Side-chain replacements in a minibinder for ClpS

A binder at this site has to cover a helical surface where greasy methionine and valine side chains lie among glutamates, glutamines and asparagines. Burying the first kind is favorable, while the second kind must either keep their water or find new hydrogen-bond partners. The target is the ATP-dependent Clp protease adapter protein ClpS from Stanieria. Every structure and every effect on binding described here is computed rather than measured.

Target sequence: MSVGTSIIEKSSTSTVRKPAPRYRVLLHNDDFNSMEYVVETLMQTIAGMTQPQAVNIMMEAHTNGVGLVIICTLEHAEFYCETLCNHGLTSTIEPDE

Starting binder, 90 residues: QNKFGGIDLSDLISDKELKDLASYFGINEDEYASLGGGSAYIITIYLIYKKLQDFKKNIKDSKDYKKKLKDYKKYKKIIKRVLKKLKKAR

Predicted starting complex, target first:
């Protein structure tokens, strides 16, 4: 087990290699916010996200507990996750493999 | 048509079957019209899927039970395929 001491990494106790460069941004089920608000927030946060895409993600979270928002770099994933959470949604990130 | 779930479902489920299922589960597509017709359609499909997952709790007629169970498996499979297509249409 090794730690990346010169680079800020969220999983410093991970394997010898750094995490993969891609991360999944996840949206979790939300029974408190309206569908309209969730859709609008996704479209405002994720550049290029269309309304059908946002609806699909929201409904995936509603039916399965979690929906995949986007796969991107760690820096972008952290920004998106933080922004979604600041708007009252529940979001997490995880390595894409 | 890609904007609001522009997916042709006619070879998987008829509009009549979809509307009948939505009505059976008390799902009113018009409640979601503010998101656009394509989005309301997709939301309705997801809600039917959710109701189908709770299928056993909603069946009261034993004569229709076997038919409804067959339809449950059919529609769940169809709806999962639709949802997979929507994920690809990012």
């Amino acid at each position: 087990m090794s730690v990346g001491t010169s680079i800020i990494e969220k999983s410093s106790t991970s394997t010898v290699r750094k995490p993969a460069p891609r991360y999944r941004v996840l949206l979790h089920n939300d029974d408190f916010n309206s569908m309209e608000y969730v859709v609008e927030t996704l479209m405002q946060t994720i550049a290029g996200m269309t309304q059908p895409q946002a609806v699909n993600i929201m409904m995936e979270a509603h039916t399965n507990g979690v929906g995949l928002v986007i796969i991107c770099t760690l820096e972008h994933a952290e920004f998106y996750c933080e922004t979604l959470c600041n708007h009252g949604l529940t979001s997490t990130i995880e390595p894409d493999e | 048509q890609n904007k609001f779930g522009g997916i042709d479902l006619s070879d998987l489920i008829s509009d009549k079957e979809l509307k009948d299922l939505a009505s059976y589960f008390g799902i009113n597509e018009d409640e979601y019209a503010s998101l656009g017709g394509g989005s309301a359609y997709i939301i309705t499909i997801y809600l039917i899927y959710k109701k189908l997952q709770d299928f056993k709790k909603n069946i009261k007629d034993s004569k229709d039970y076997k038919k409804k169970l067959k339809d449950y498996k059919k529609y769940k499979k169809i709806i999962k395929r639709v949802l997979k297509k929507l994920k690809k249409a990012r």

In the starting model, helix 2 of the binder puts Tyr32 against target Met35, and Ser34 and Leu35 against target Glu36. Helix 3 lays Ser39, Ile43, Tyr46 and Leu47 along the target helix that carries Val55, Asn56, Met59 and Thr63. Near the binder's C-terminus, Lys87 forms a salt bridge with target Glu60, and Arg90 rests on target Gln53. Each variant is made from the best design so far, called the incumbent.

The first variant changes serine 34 to lysine in binder helix 2, where the serine hydrogen-bonds to target Glu36. The predicted effect on binding is a probable wash. Lysine could in principle pair with the glutamate, but the variant cannot be placed reliably on the target, so there is no evidence that it does. The starting design remains the incumbent.

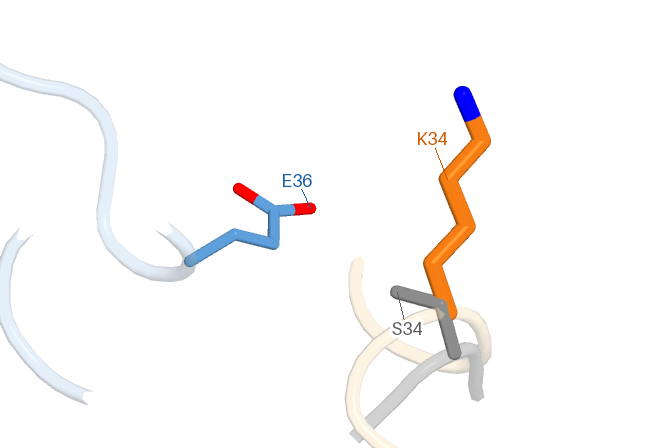
Serine 34 to lysine beside target Glu36, with the old side chain in gray, the new one in orange and the target in blue. These views use one predicted model apiece and draw its polar contacts as dashes; some don't hold up in repeat predictions, and the text doesn't count them.

Consider isoleucine 43 to methionine, in binder helix 3, where the isoleucine sits among target Met35, Val55 and Met59. Relative to the incumbent, predicted affinity is lowered. No dependable model of the complex emerges, but a stiff, branched side chain may support these flexible methionines better than another flexible chain does. Ile43 stays.

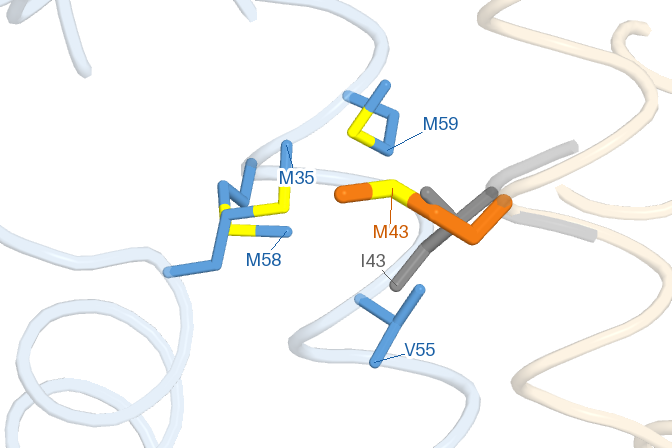
Isoleucine 43 to methionine, overlaid on the earlier pose, with target Met35, Val55, Met58 and Met59.

A change is made one turn earlier in the same helix: serine 39, which touches target Val55, to leucine. The computed outcome for binding is a decline, and the serine is kept. The leucine's contacts are uncertain; its shape may not suit the space available in this design.

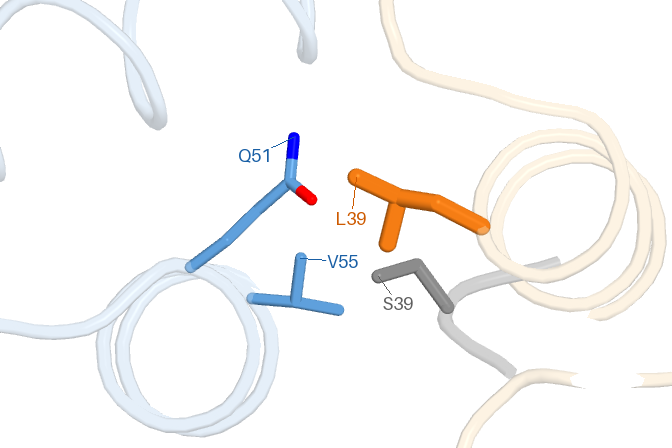
Serine 39 to leucine near target Gln51 and Val55.

Binder Leu35 lies against target Glu36, and its backbone hydrogen-bonds to target Gln51. One would expect the leucine 35 to glutamate variant to bind more weakly than the incumbent. Its placement is unresolved, though an acid next to Glu36 would plausibly be repelled, and it also removes nonpolar surface. The replacement is dropped.

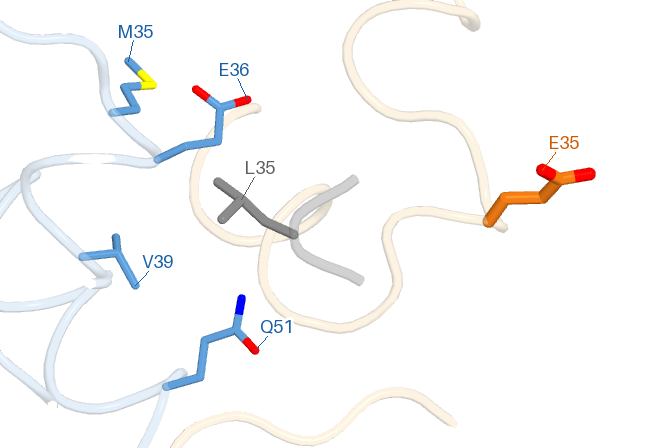
Leucine 35 to glutamate, overlaid on the earlier pose, with target Met35, Glu36, Val39 and Gln51.

The next variant combines lysine 3 to tyrosine in a binder loop, leucine 35 to methionine in helix 2, and leucine 86 to glutamine in helix 4. Of the old residues, only Leu35 has steady target partners, Glu36 and Gln51. The prediction flags a possible affinity loss. With three replacements and no trustworthy structure, the loss cannot be assigned to any one, and none is kept.

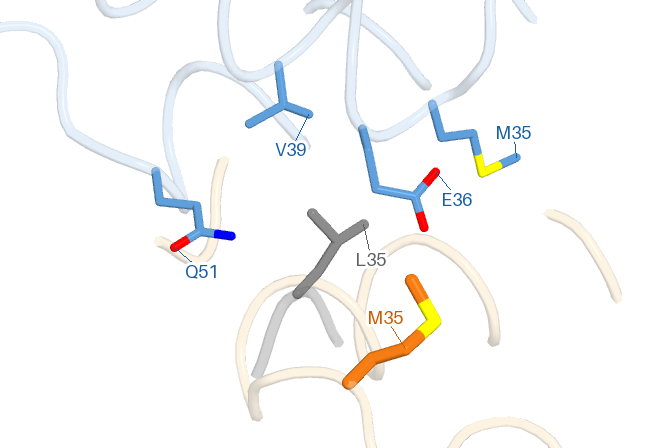
Leucine 35 to methionine, overlaid on the earlier pose, with target Met35, Glu36, Val39 and Gln51.

Another combination changes binder lysine 3 to tryptophan, leucine 86 to serine and arginine 90 to histidine. Only the arginine, at the end of the chain, consistently touches the target, at Gln53. When these are introduced into the incumbent, modelled binding declines. The new contacts are unknown. Losing the arginine's reach or weakening helix 4 with a serine could each contribute, and all three are discarded.

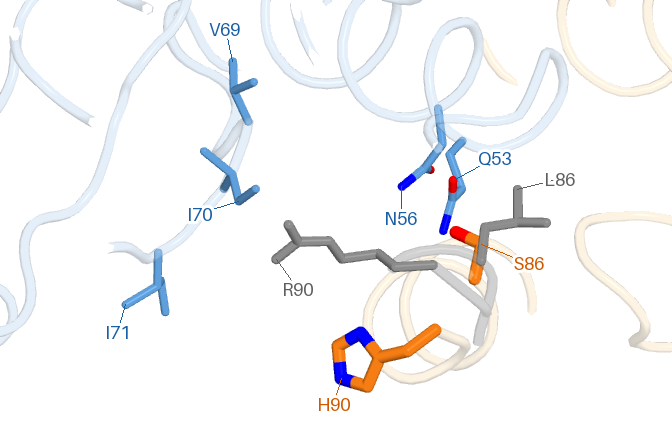
Arginine 90 to histidine and leucine 86 to serine, overlaid on the earlier pose, with target Gln53, Asn56 and Val69 through Ile71.

Leucine 35 to glutamine returns to the binder position beside target Glu36 and Gln51. The prediction is a probable impairment, with no well-defined complex, so Leu35 stays. Glutamine is uncharged, which suggests that repulsion is not the whole explanation for the glutamate result. The position seems to need a nonpolar side chain.

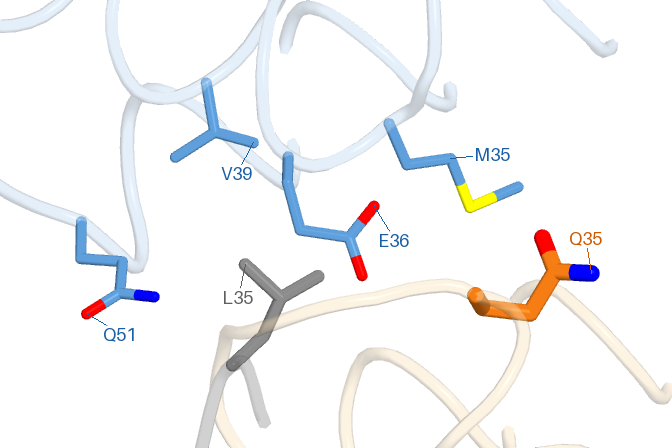
Leucine 35 to glutamine, overlaid on the earlier pose, with target Met35, Glu36, Val39 and Gln51.

Consider leucine 47 to isoleucine, in binder helix 3, where the leucine leans on target Met59. Computed affinity is lowered, and the incumbent stands. The variant's geometry is uncertain, but the two residues are isomers, so shape is the likely issue. Branching closer to the backbone may fit Met59 or the helix less well.

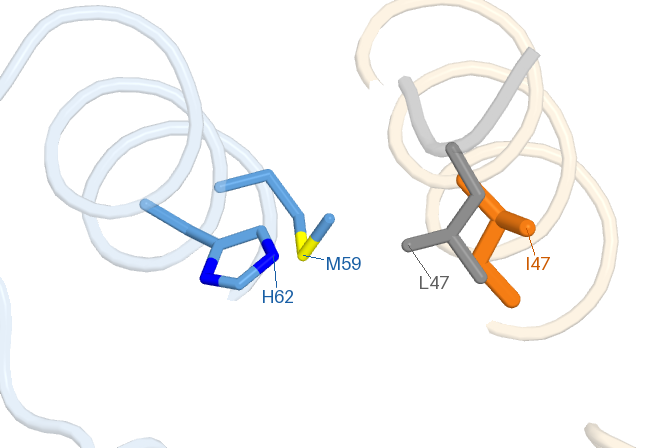
Leucine 47 to isoleucine, overlaid on the earlier pose, with target Met59 and His62.

A different change is made at the same contact with target Met59: binder leucine 47 to valine. The predicted outcome is a decline, again without a reliable structure. Valine branches at the beta carbon as isoleucine does, and is shorter, which supports the idea that nonpolar character alone is not enough here. Leu47 is retained.

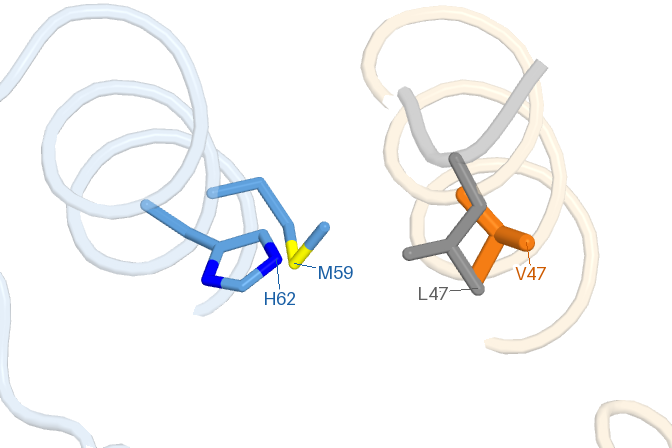
Leucine 47 to valine, overlaid on the earlier pose, with target Met59 and His62.

Binder leucine 47 to valine is next joined by leucine 83 to glutamine and arginine 90 to lysine. Leu47 touches target Met59 and Arg90 touches target Gln53, while Leu83 in helix 4 has no lasting target contact. One would expect this variant to bind more weakly than the incumbent, and it is set aside. Its contacts cannot be read. The valine is unfavorable alone, so little can be inferred about the other two replacements.

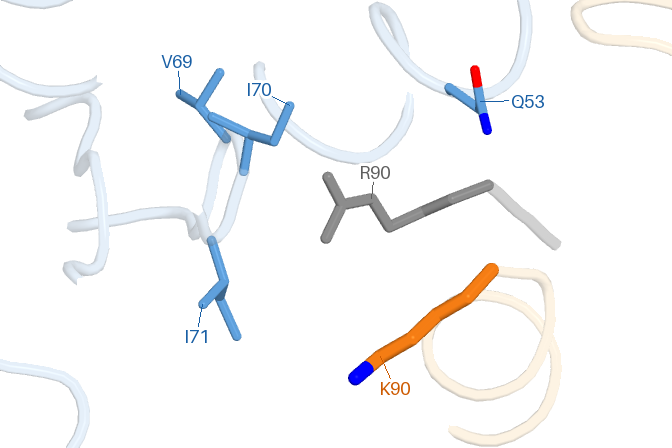
Arginine 90 to lysine, overlaid on the earlier pose, with target Gln53 and Val69 through Ile71.

Leucine 86 to isoleucine alters a residue of binder helix 4 that has no steady partner on the target. The prediction flags a possible affinity gain, and this variant becomes the incumbent. Ile86 has no steady partner either, but hydrogen bonds appear elsewhere, from binder Ser39 to target Gln51 and from binder Tyr46 to target Glu60. The effect is presumably indirect, perhaps a change in internal packing that adjusts how helix 3 meets the target.

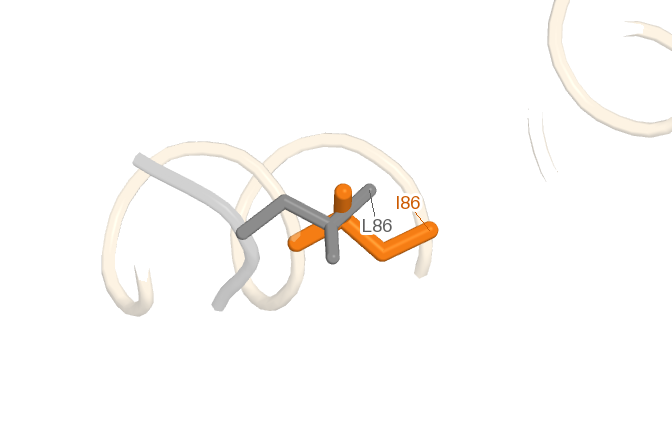
Leucine 86 to isoleucine, with the old binder overlaid on the new pose and no target residue close enough to draw.

The following variant changes binder leucine 35 to phenylalanine. In the incumbent, the leucine touches target Glu36 and Val39 and keeps its backbone hydrogen bond to target Gln51. When the replacement is introduced, predicted binding improves. Phe35 spreads over target Met35, Glu36, Val39, Gln51 and Val55, although binder Tyr32 loses target Met35 and binder Ile43 loses target Met58. A broad nonpolar ring probably covers this patch more fully, consistent with the poorer showing of glutamate and glutamine. Phe35 is carried forward with Ile86.

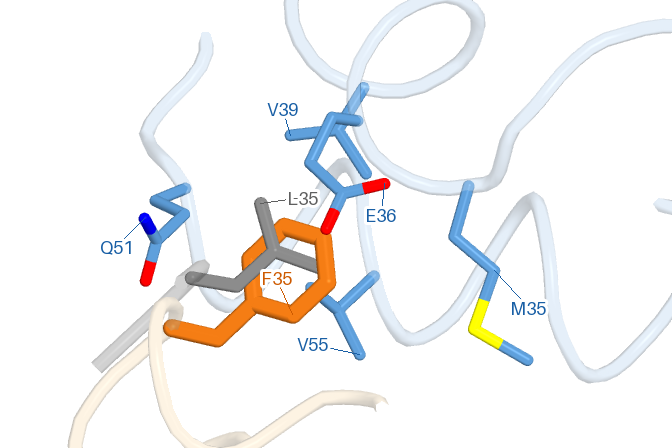
Leucine 35 to phenylalanine among target Met35, Glu36, Val39, Gln51 and Val55.

Two binder replacements come together: glutamate 29 to isoleucine in helix 2, and glutamine 53 to arginine in helix 3. The glutamate makes no regular contact, and the glutamine only grazes target Thr63 and Asn64. The computed result is a probable improvement, and both join the incumbent. Arg53 hydrogen-bonds to the backbone of target Thr63, while Ile29 stays off the interface. Binder Tyr32 regains target Met35, binder Tyr46 settles against target Asn56, and binder Lys87 loses its packing against target Glu60. The arginine's longer reach is a plausible cause, but neither replacement is tested alone.

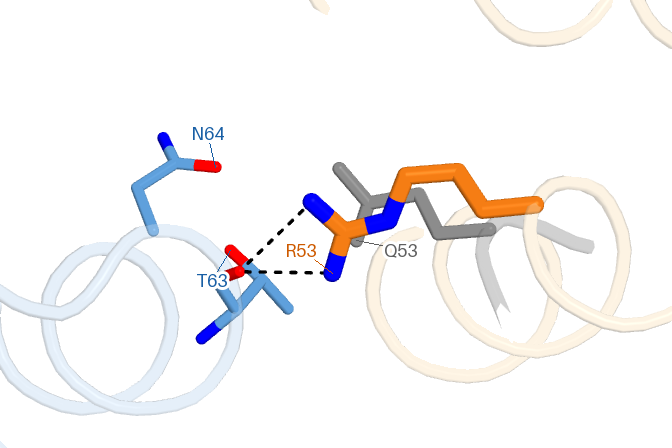
Binder glutamine 53 to arginine beside target Thr63 and Asn64.

Consider lysine 80 to aspartate, a charge reversal in binder helix 4 at a position with no persistent target contact. Predicted affinity is raised, and Asp80 is kept. The aspartate also stays clear of the target. Elsewhere, binder Phe4 now meets target Gln53 and Asn56, binder Ile42 meets Asn56 too, and the backbone bond from binder Phe35 to target Gln51 is lost. The binder may sit a little differently, but no contact at position 80 explains the gain.

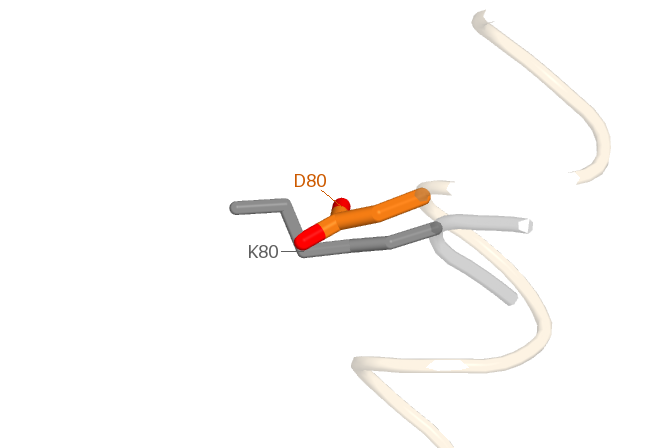
Lysine 80 to aspartate, with no target residue close enough to draw.

A double change is made in binder helix 3: tyrosine 46 to leucine and arginine 53 to serine. The tyrosine hydrogen-bonds to target Asn56 and lies across Asn56, Met59, Glu60 and Thr63, and the arginine bonds to the backbone of Thr63. The modelled outcome is a large decline, and the incumbent is unchanged. No credible complex is obtained. Leucine cannot make the tyrosine's side-chain hydrogen bond and serine lacks the arginine's reach, but this variant cannot separate the two effects.

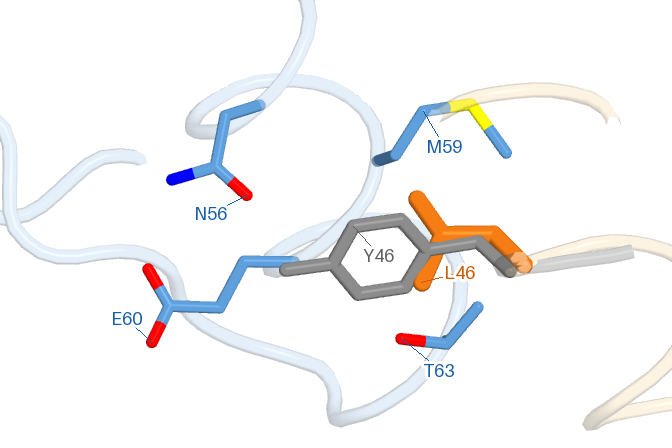
Tyrosine 46 to leucine, overlaid on the earlier pose, with target Asn56, Met59, Glu60 and Thr63.

Binder Thr44 lies in helix 3 without any steady hold on the target. One would expect the threonine 44 to serine variant to bind about as tightly as the incumbent. The serine finds no target partner either, so the missing methyl group seems to matter little. The incumbent keeps its threonine.

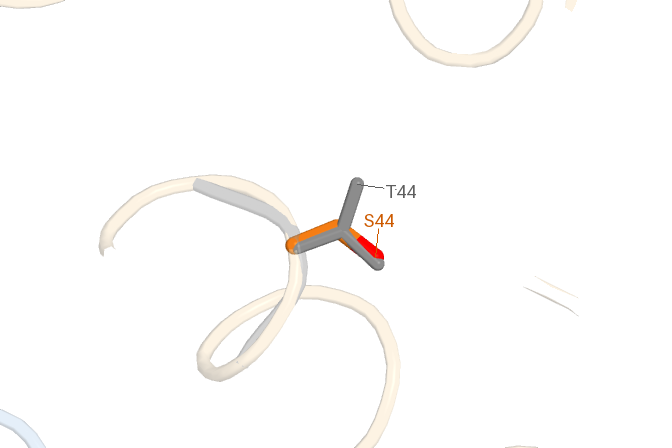
Threonine 44 to serine, with no target residue close enough to draw.

Threonine 44 to serine is then combined with serine 39 to isoleucine and isoleucine 42 to valine, all in binder helix 3. Ser39 hydrogen-bonds to target Gln51 and touches Val55, and Ile42 touches target Val55 and Asn56. The prediction flags a possible affinity gain, and all three enter the incumbent.

Ile39 now rests against target Gln51 and Val55, Val42 only brushes Val55, and Ser44 remains uninvolved. Binder Phe4 shifts from target Gln53 to Val55, binder Ile43 shifts from Val55 to Met35, and binder Phe35 leaves Val55. Binder Ile86 gains a backbone hydrogen bond to target Asn56. Since Ser44 alone is neutral, the gain probably involves positions 39 and 42, one growing as the other shrinks. Leucine at 39 is unfavorable in the starting design, so bulk alone is no explanation. Isoleucine's shape, the smaller neighbor or the intervening replacements could make the difference.

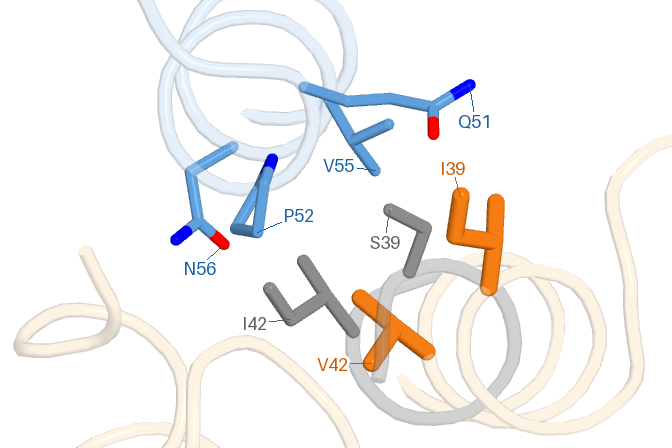
Serine 39 to isoleucine and isoleucine 42 to valine, with target Gln51, Pro52, Val55 and Asn56.

Binder tyrosine 46 to leucine is now tried alone. The tyrosine hydrogen-bonds to target Asn56 and covers Met59, Glu60 and Thr63. When leucine is introduced into the incumbent, predicted binding declines sharply, and the variant has no dependable placement. Arg53 is still present, so losing the tyrosine is enough for a large loss. Its ring, its hydroxyl or both may be responsible, and Tyr46 stays.

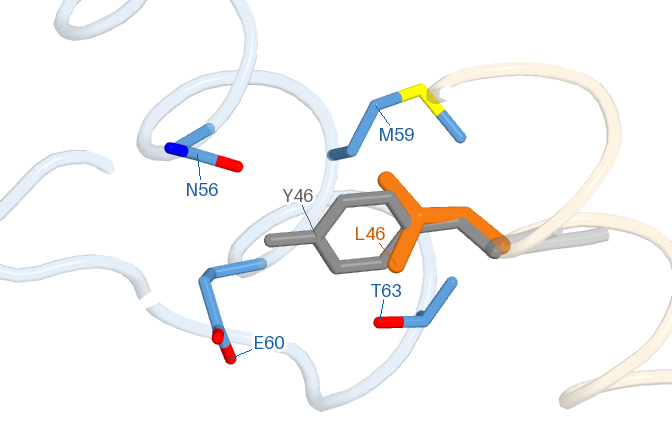
Tyrosine 46 to leucine alone, overlaid on the earlier pose, with target Asn56, Met59, Glu60 and Thr63.

The best design overall carries Ile29, Phe35, Ile39, Val42, Ser44, Arg53, Asp80 and Ile86. It is predicted to bind far better than the starting design, and its interface is modelled with confidence.

Final binder: QNKFGGIDLSDLISDKELKDLASYFGINIDEYASFGGGIAYVISIYLIYKKLRDFKKNIKDSKDYKKKLKDYKKYKKIIDRVLKKIKKAR

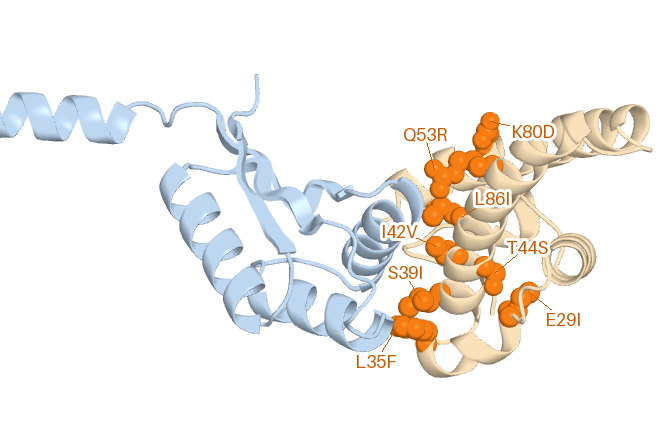
The whole final complex, with the target in pale blue, the binder in pale orange and the side chains that differ from the start as orange spheres.

For this target, the predictions favor a closely fitted nonpolar center. On the binder, that means an aromatic ring at 35 over target Met35, Glu36 and Val39, isoleucine at 43 between target Met35 and Met59, and leucine at 47 on Met59. Isoleucine at 39, against target Gln51 and Val55, is favored in the company of valine at 42. Tyrosine at 46 is the strongest preference seen, providing both a broad packing surface and a hydrogen bond to target Asn56.

Around that center, the favored model has binder Phe4 on target Pro52, Val55 and Asn56, and binder Tyr32 on target Met35. Long basic side chains line the edge, with binder Lys50 and Arg53 at target Thr63 and binder Lys87 paired with target Glu60. Binder Ile86 and Arg90 add backbone hydrogen bonds to target Asn56 and Thr50, respectively. Ile86 and Asp80 each raise predicted affinity without a steady contact when introduced, so supporting positions in helix 4 also deserve attention. The predictions disfavor polar or acidic side chains at binder position 35, methionine at 43, beta-branched residues at 47, leucine alone at 39 in the starting design and, most of all, leucine in place of Tyr46.